The binder covered a patch of a DUF2787 family protein from Vibrio where a helical face, mixing leucines and aromatic rings with acidic and polar side chains, meets a strand and neighbouring loops. All structures and outcomes described here were computed, and none was measured in an experiment.

Target sequence: MNISNVANPLSDRDLPISEALVSLIKKQLEAHLSNFNHYRSVTINFKDPRYSMEKGGYHPVEIRLEQVDDEWHFDYITDFCFDGSPYAELVKDIDWNVKEKQCYTMLSGWLSPSDSYELFELWQDNFISYVEMEVFDITVTTDA

Starting design, a 64-residue minibinder: MKIPAKNRKALEKLLGLEGVDLTDEELFEAAEEAVEEYEESGPAEPIAVRFIRDIINIVKALNE

In silico complex, binder last:
């Protein structure tokens, strides 16, 4: 499998997607799909079944990849949270649009490329640790 | 208490303690105090506080 971060070169202050994150994604795709290369896009959902507004927990994460010219590229990485309203609505907390090189956060709005880079480094390390700790139920969906 | 180097760097940055010569125990205690002093108001916890709590959970799991 060829997962590429070509759309995110470090010289442009794009997201510093690590080899560890790529390996984690590849492992999940191989575990859930017999031949993920048949699909044009895949979406991976990471959900802590105990996450609630009352008890907290690990924020849900959604990662989408698309295949372009026989190479897989990250499309977006989205971290969700409850919005704190009495209706307990799940909203996007941090949304990295990897394809368009933009980052939006609920509290601060659009981030500069430098702030986005720094936030992603911190987020990525914690996320990888949580996946390794097996805190999430992981599902994979496809858009054939 | 031992804090992996990457988690130390992240906590120092999030707490504004870069360049302060703290032991792992002192840094972890500062992280716990920062989370405890947070009073939630409004719809969402600041991202920095969330990440500090995440690192606390990770470090605790590693030291079990």
């Amino acid at each position: 499998m060829n997962i590429s971060n070509v759309a995110n070169p470090l010289s442009d202050r794009d997201l510093p997607i690590s080899e560890a994150l790529v390996s984690l994604i590849k492992k999940q795709l191989e575990a859930h799909l017999s031949n993920f290369n048949h699909y044009r896009s895949v979406t991976i959902n990471f959900k802590d079944p105990r996450y609630s507004m009352e008890k907290g927990g690990y924020h849900p994460v959604e990662i989408r990849l698309e295949q372009v010219d026989d190479e897989w590229h990250f499309d977006y990485i989205t971290d969700f949270c409850f919005d704190g309203s009495p209706y307990a609505e799940l909203v996007k907390d941090i949304d990295w649009n990897v394809k368009e090189k933009q980052c939006y956060t609920m509290l601060s709005g659009w981030l500069s490329p430098s702030d986005s880079y720094e936030l992603f480094e911190l987020w990525q390390d914690n996320f990888i640790s949580y996946v390794e700790m097996e805190v999430f139920d992981i599902t994979v969906t496809t858009d054939a | 208490m031992k804090i992996p180097a990457k988690n130390r760097k992240a906590l120092e940055k999030l707490l504004g303690l870069e360049g302060v010569d703290l032991t792992d125990e002192e840094l972890f205690e500062a992280a716990e105090e920062a989370v405890e002093e947070y009073e939630e108001s409004g719809p969402a916890e600041p991202i920095a506080v969330r990440f500090i709590r995440d690192i606390i959970n990770i470090v605790k799991a590693l030291n079990e």

Helix 3 of the binder supplied most of the initial interface through I47, R50, F51, D54 and I58, assisted by K13 and L14 on helix 1. Each round made replacements in the best design so far, the incumbent, and was judged against it.

## Round 1: P43->N/R50->N/I58->Y

The binder's loop residue P43 grazed target D83 and G84. R50 formed salt bridges with target D79 and D93 and lay against H59, hydrogen-bonding to it, while I58 rested on target N126, S129 and Y130. Replacing them together was predicted to be deleterious. The variant could not be placed reliably on the target. Losing arginine's charge beside the aspartates is a plausible cause, though the other replacements may have contributed.

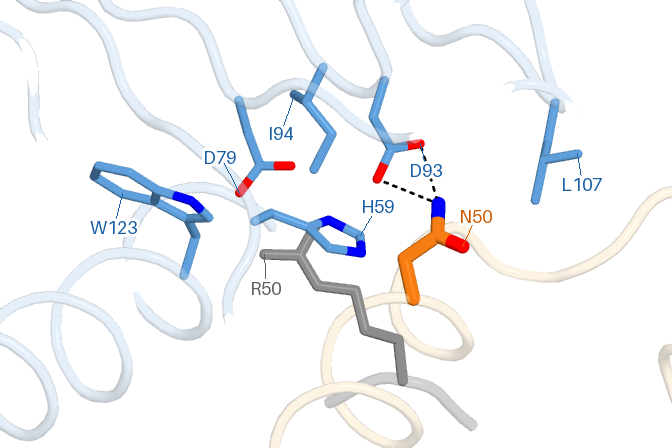
R50->N near target H59, D79 and D93, with the old side chain gray, the new one orange and target residues blue. Dashes in these pictures mark polar contacts in a single prediction; the text follows the consensus of the predictions, so the two can differ.

## Round 2: R50->A/F51->Y

This round changed the salt-bridging R50 along with its neighbour F51, whose ring sat against target I94, L119, L122 and W123. The pair was predicted to be deleterious, and no dependable binding mode emerged. Alanine cannot pair with an acid, and tyrosine brings a hydroxyl into hydrophobic surroundings, so either could have been responsible.

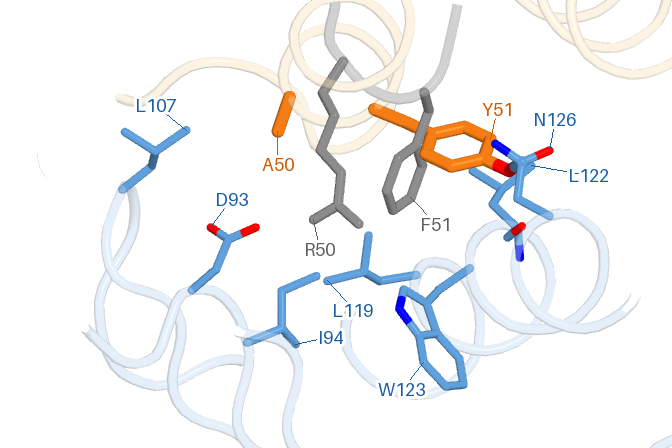
R50->A/F51->Y with target D93, I94, L119, L122 and W123.

## Round 3: F51->I/I58->L

On helix 3, F51 covered the target's hydrophobic patch and I58 lay by target Y130. Although both positions stayed nonpolar, the change was predicted to be deleterious. The binder's placement became uncertain, suggesting that side-chain shape mattered at one or both sites.

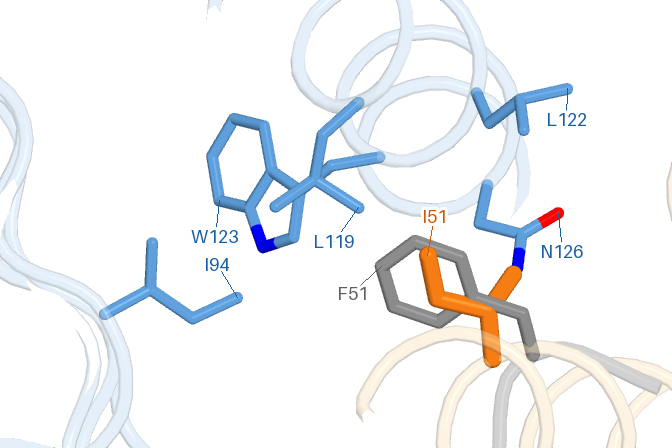
F51->I among target I94, L119, L122 and W123.

## Round 4: R50->T/F51->M

The arginine facing target D79 and D93 became threonine, and the ring facing target L119, L122 and W123 became a flexible methionine. The result was predicted to be deleterious, again without a trustworthy pose. Loss of the positive charge would fit rounds 1 and 2 as well, but none of these variants isolated it.

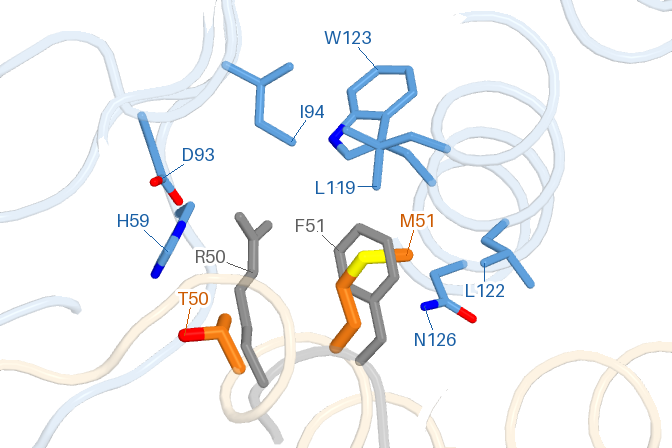
R50->T/F51->M beside target H59, D93, L119 and W123.

## Round 5: D54->E

D54, on helix 3, leaned on target N126 and Y130 and hydrogen-bonded to Y130. Lengthening it by a methylene was predicted to be beneficial, and this variant became the incumbent. In a shifted pose, E54 hydrogen-bonded to target N126 while retaining the packing and backbone hydrogen bond with Y130. The extra reach probably helped the carboxylate meet the asparagine's amide, outweighing the contact that binder F51 lost with target I94.

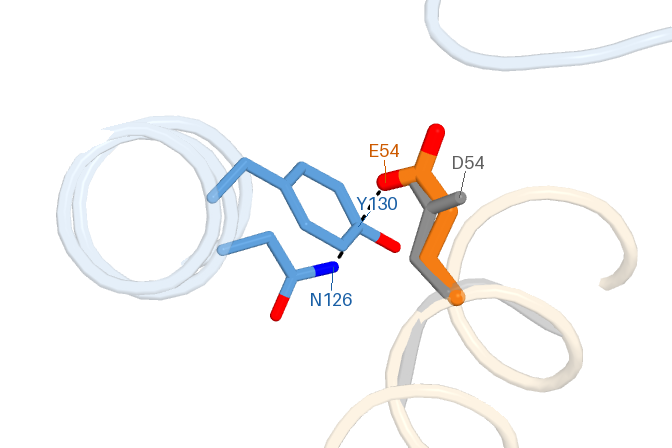
D54->E next to target N126 and Y130.

## Round 6: I55->K

The next residue along helix 3, I55, only brushed target N126. Lysine here was predicted to be neutral and was not kept. The pose shifted, and K55 both packed against N126 and hydrogen-bonded to it. A new hydrogen bond need not bring a net gain: the cost of ordering and partly desolvating a lysine may have cancelled it.

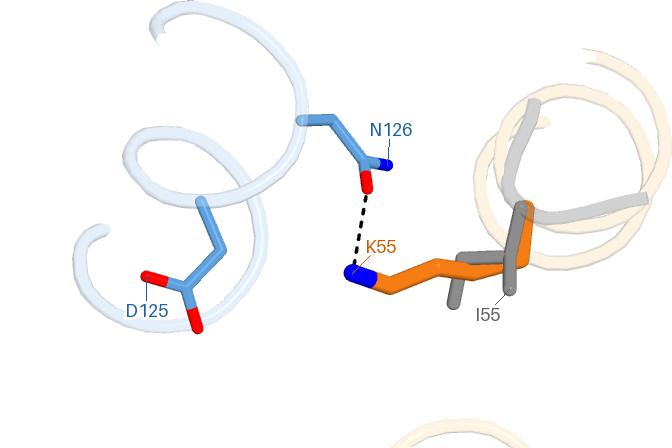
I55->K alongside target D125 and N126.

## Round 7: A48->G

A48 sat in helix 3 without any lasting contact with the target. Removing its methyl group was predicted to be beneficial, and G48 was carried forward. Glycine made no persistent contact either, so the contacts do not explain the gain. The pose did move, perhaps through a change in the helix's flexibility or packing.

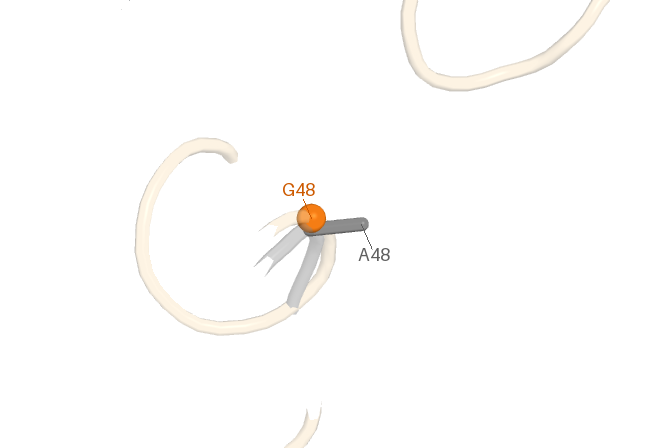
A48->G, with no target residue near enough to show.

## Round 8: A10->I

On helix 1, A10 lay just within reach of target L122. Isoleucine was predicted to be strongly deleterious, leaving no well-defined complex. Its bulky, branched side chain may have crowded the interface or disturbed the binder's own fold.

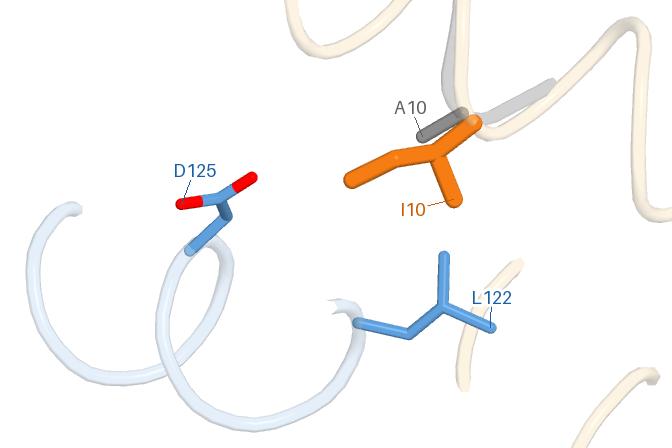
A10->I overlaid on the earlier pose, near target L122 and D125.

## Round 9: K13->R/F51->L

K13 on helix 1 skimmed target E118 and E121, while F51 pressed on target L119, L122 and W123. Together the replacements were predicted to be beneficial, giving a new incumbent. R13 formed salt bridges with those glutamates, and L51 gave up the ring's packing but made a backbone hydrogen bond to target N126. Arginine's long reach and broad charged group probably suited the acidic patch, though neither replacement was tested alone.

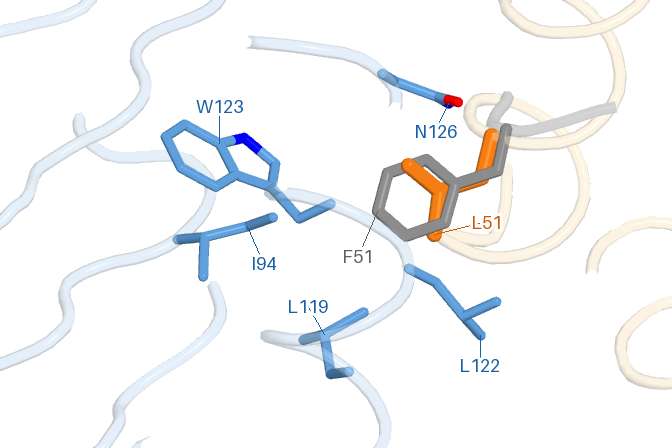
F51->L with target L119, L122, W123 and N126.

## Round 10: E45->L

E45, in the loop before helix 3, made glancing contact with target L107. Leucine in its place was predicted to be deleterious. L45 engaged L107 no more closely, so the change may simply have left a hydrophobic side chain exposed to water.

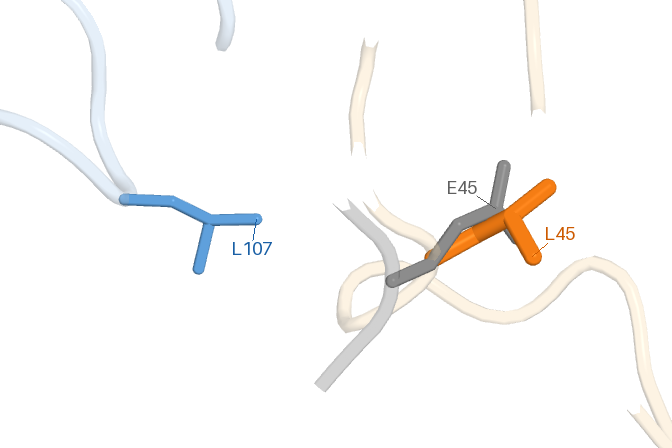
E45->L near target L107.

## Round 11: A10->I

This helix 1 replacement recurred in the incumbent carrying R13 and L51, where A10 still grazed target L122. Once more it was predicted to be strongly deleterious, with no reliable placement. The same result in two backgrounds supported the inference that position 10 had little room.

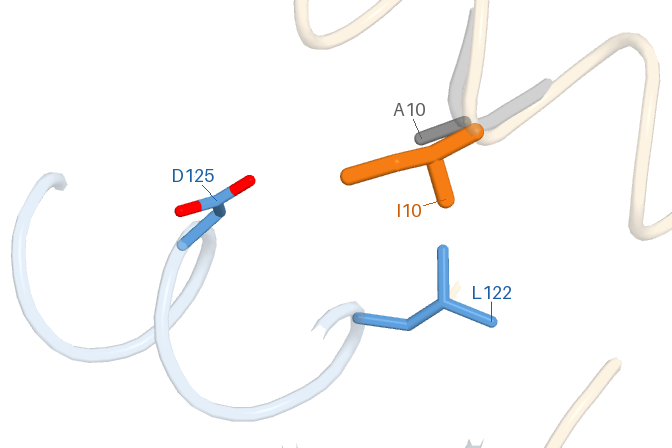
A10->I superimposed on the earlier pose, beside target L122 and D125.

## Round 12: R50->D

R50, still engaging target H59, D79 and D93, was now replaced alone. The charge reversal was predicted to be strongly deleterious. In a shifted pose, D50 packed against target D93, I94 and L107 and hydrogen-bonded to T105 and the L107 backbone, but its negative charge sat close to that of D93. Binder R13 also lost target E121, and binder I47 lost target I94 and T105. Repulsion and broken salt bridges probably outweighed the new contacts.

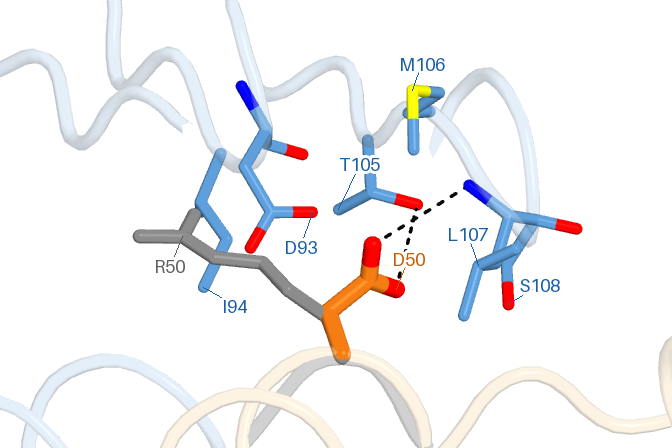
R50->D near target D93, I94, T105 and L107, with the old binder overlaid on the new pose.

## Round 13: R50->E

The same arginine, paired with target D79 and D93, next became the longer acid. This too was predicted to be strongly deleterious. The binder adopted a different pose, with E50 against target D93, I94, T105 and L107 and hydrogen-bonded to T105. Extra length offered no rescue, consistent with a preference for positive charge here.

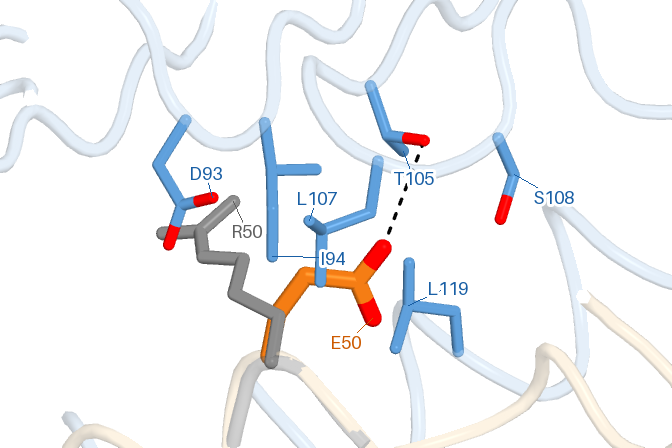
R50->E by target D93, I94, T105 and L107, with the old binder superimposed on the new pose.

## Round 14: A44->P/L62->D

The binder's loop residue A44 lightly touched target L107, whereas L62, late in helix 3, had no consistent target partner. The combination was predicted to be strongly deleterious, and the model settled on no clear pose. The contacts offer no explanation, although an aspartate near the helix's C-terminal end could have destabilized the binder.

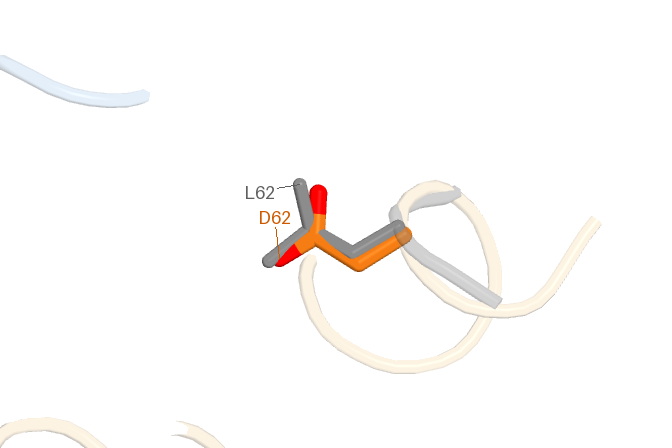
L62->D overlaid on the earlier pose, with no target residue near enough to show.

## Round 15: A30->I/A44->P/E45->L

A30 on helix 2 had no stable contact with the target, and loop residues A44 and E45 merely brushed target L107. This set was predicted to be beneficial and became the incumbent. P44 rested on target S108. L45 packed against target L107, hydrogen-bonded with it backbone to backbone, and made a backbone hydrogen bond to S108. I30 stayed out of the interface.

As the pose shifted, binder K6 gained a salt bridge to target D125, and binder I47 moved from target I94 to L111 and D115. Binder R13 and L14 lost target E121 and L122, respectively. Since E45->L alone had been unfavourable in the same background, its companions evidently mattered. Proline may have stiffened the loop into a shape that presented leucine to the target, but a contribution from I30 cannot be excluded.

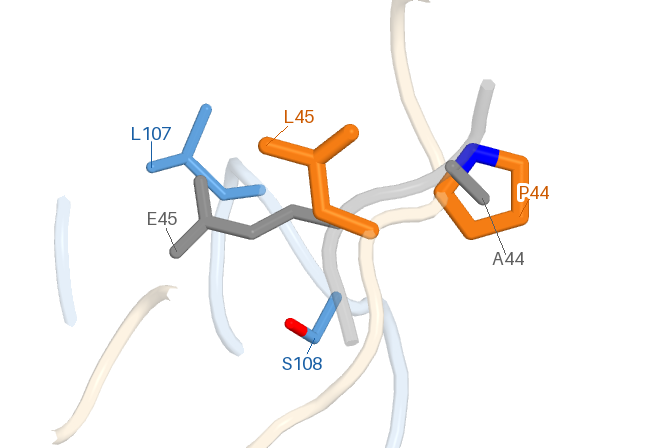
A44->P/E45->L beside target L107 and S108, with the old binder overlaid on the new pose.

## Round 16: R13->E/P43->G/E64->L

In the incumbent, R13 paired with target E118, P43 lay on target L107, and the terminal E64 grazed target Y58. Changing all three was predicted to be deleterious. Neither E13 nor G43 held a target contact, and L64 remained peripheral. Binder R50 gained packing on target L107, while binder E54 lost it on target W123. The broken salt bridge and a looser loop are both plausible causes.

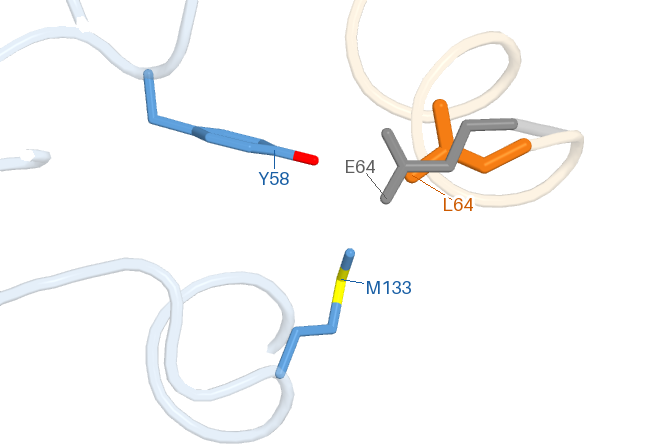
E64->L near target Y58 and M133.

## Round 17: P44->I/L45->V/I55->L

P44 and L45 held the binder's loop against target L107 and S108, and I55 now rested on target L122. These replacements were predicted to be strongly deleterious. I44 packed against target L107, V45 scarcely reached it and lacked the backbone hydrogen bonds, and L55 lay on target N126.

The shifted pose restored the older contacts of binder R13, L14 and I47, at the expense of those that K6 and I47 had gained in round 15. This reversal suggested that the loop helped set the binder's position, though I55->L may have shared responsibility.

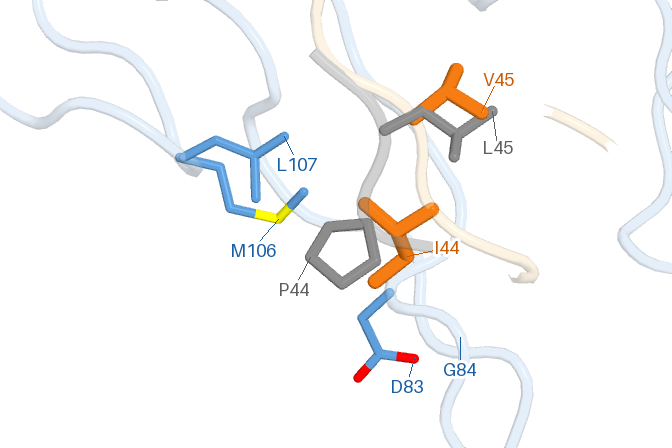
P44->I/L45->V near target D83, G84, M106 and L107, with the old binder overlaid on the new pose.

## The resulting design

The best design came from round 15 and carried K13->R/A30->I/A44->P/E45->L/A48->G/F51->L/D54->E. Relative to the start, these replacements together were predicted to be strongly beneficial, and the interface was modelled with confidence.

Final sequence: MKIPAKNRKALERLLGLEGVDLTDEELFEIAEEAVEEYEESGPPLPIGVRLIREIINIVKALNE

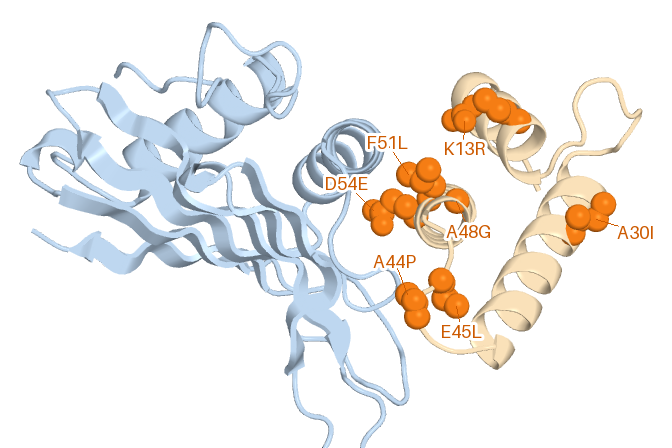
The final complex, with the target pale blue, the binder pale orange and side chains that differ from the start as orange spheres.

## What the target wanted from a binder

The predictions favoured positive side chains facing the target's acids: above all binder R50 at target D93, with binder R13 at E118 and binder K6 at D125. They favoured aliphatic residues along helix 3, with I47 on target L111 and D115, L51 on target E118, L119 and L122, and I58 on target N126 and Y130. Binder I55 and A61 added packing on target L122 and Y58, respectively, although position 55 had earlier tolerated lysine.

At binder position 54, glutamate, which reached target N126, was preferred to aspartate, and glycine was preferred at 48 for reasons the contacts left open. In the binder's loop, P43, P44 and L45 fitted against target L107 and S108, with P44 and L45 favoured only as a set with I30.

The predictions argued against an acid at binder position 50 or a bulky isoleucine at 10. With less certainty, because several replacements came together, they also argued against a neutral residue at 50, an acid at 13 or 62, and disturbing the proline-rich loop once it lay against the target.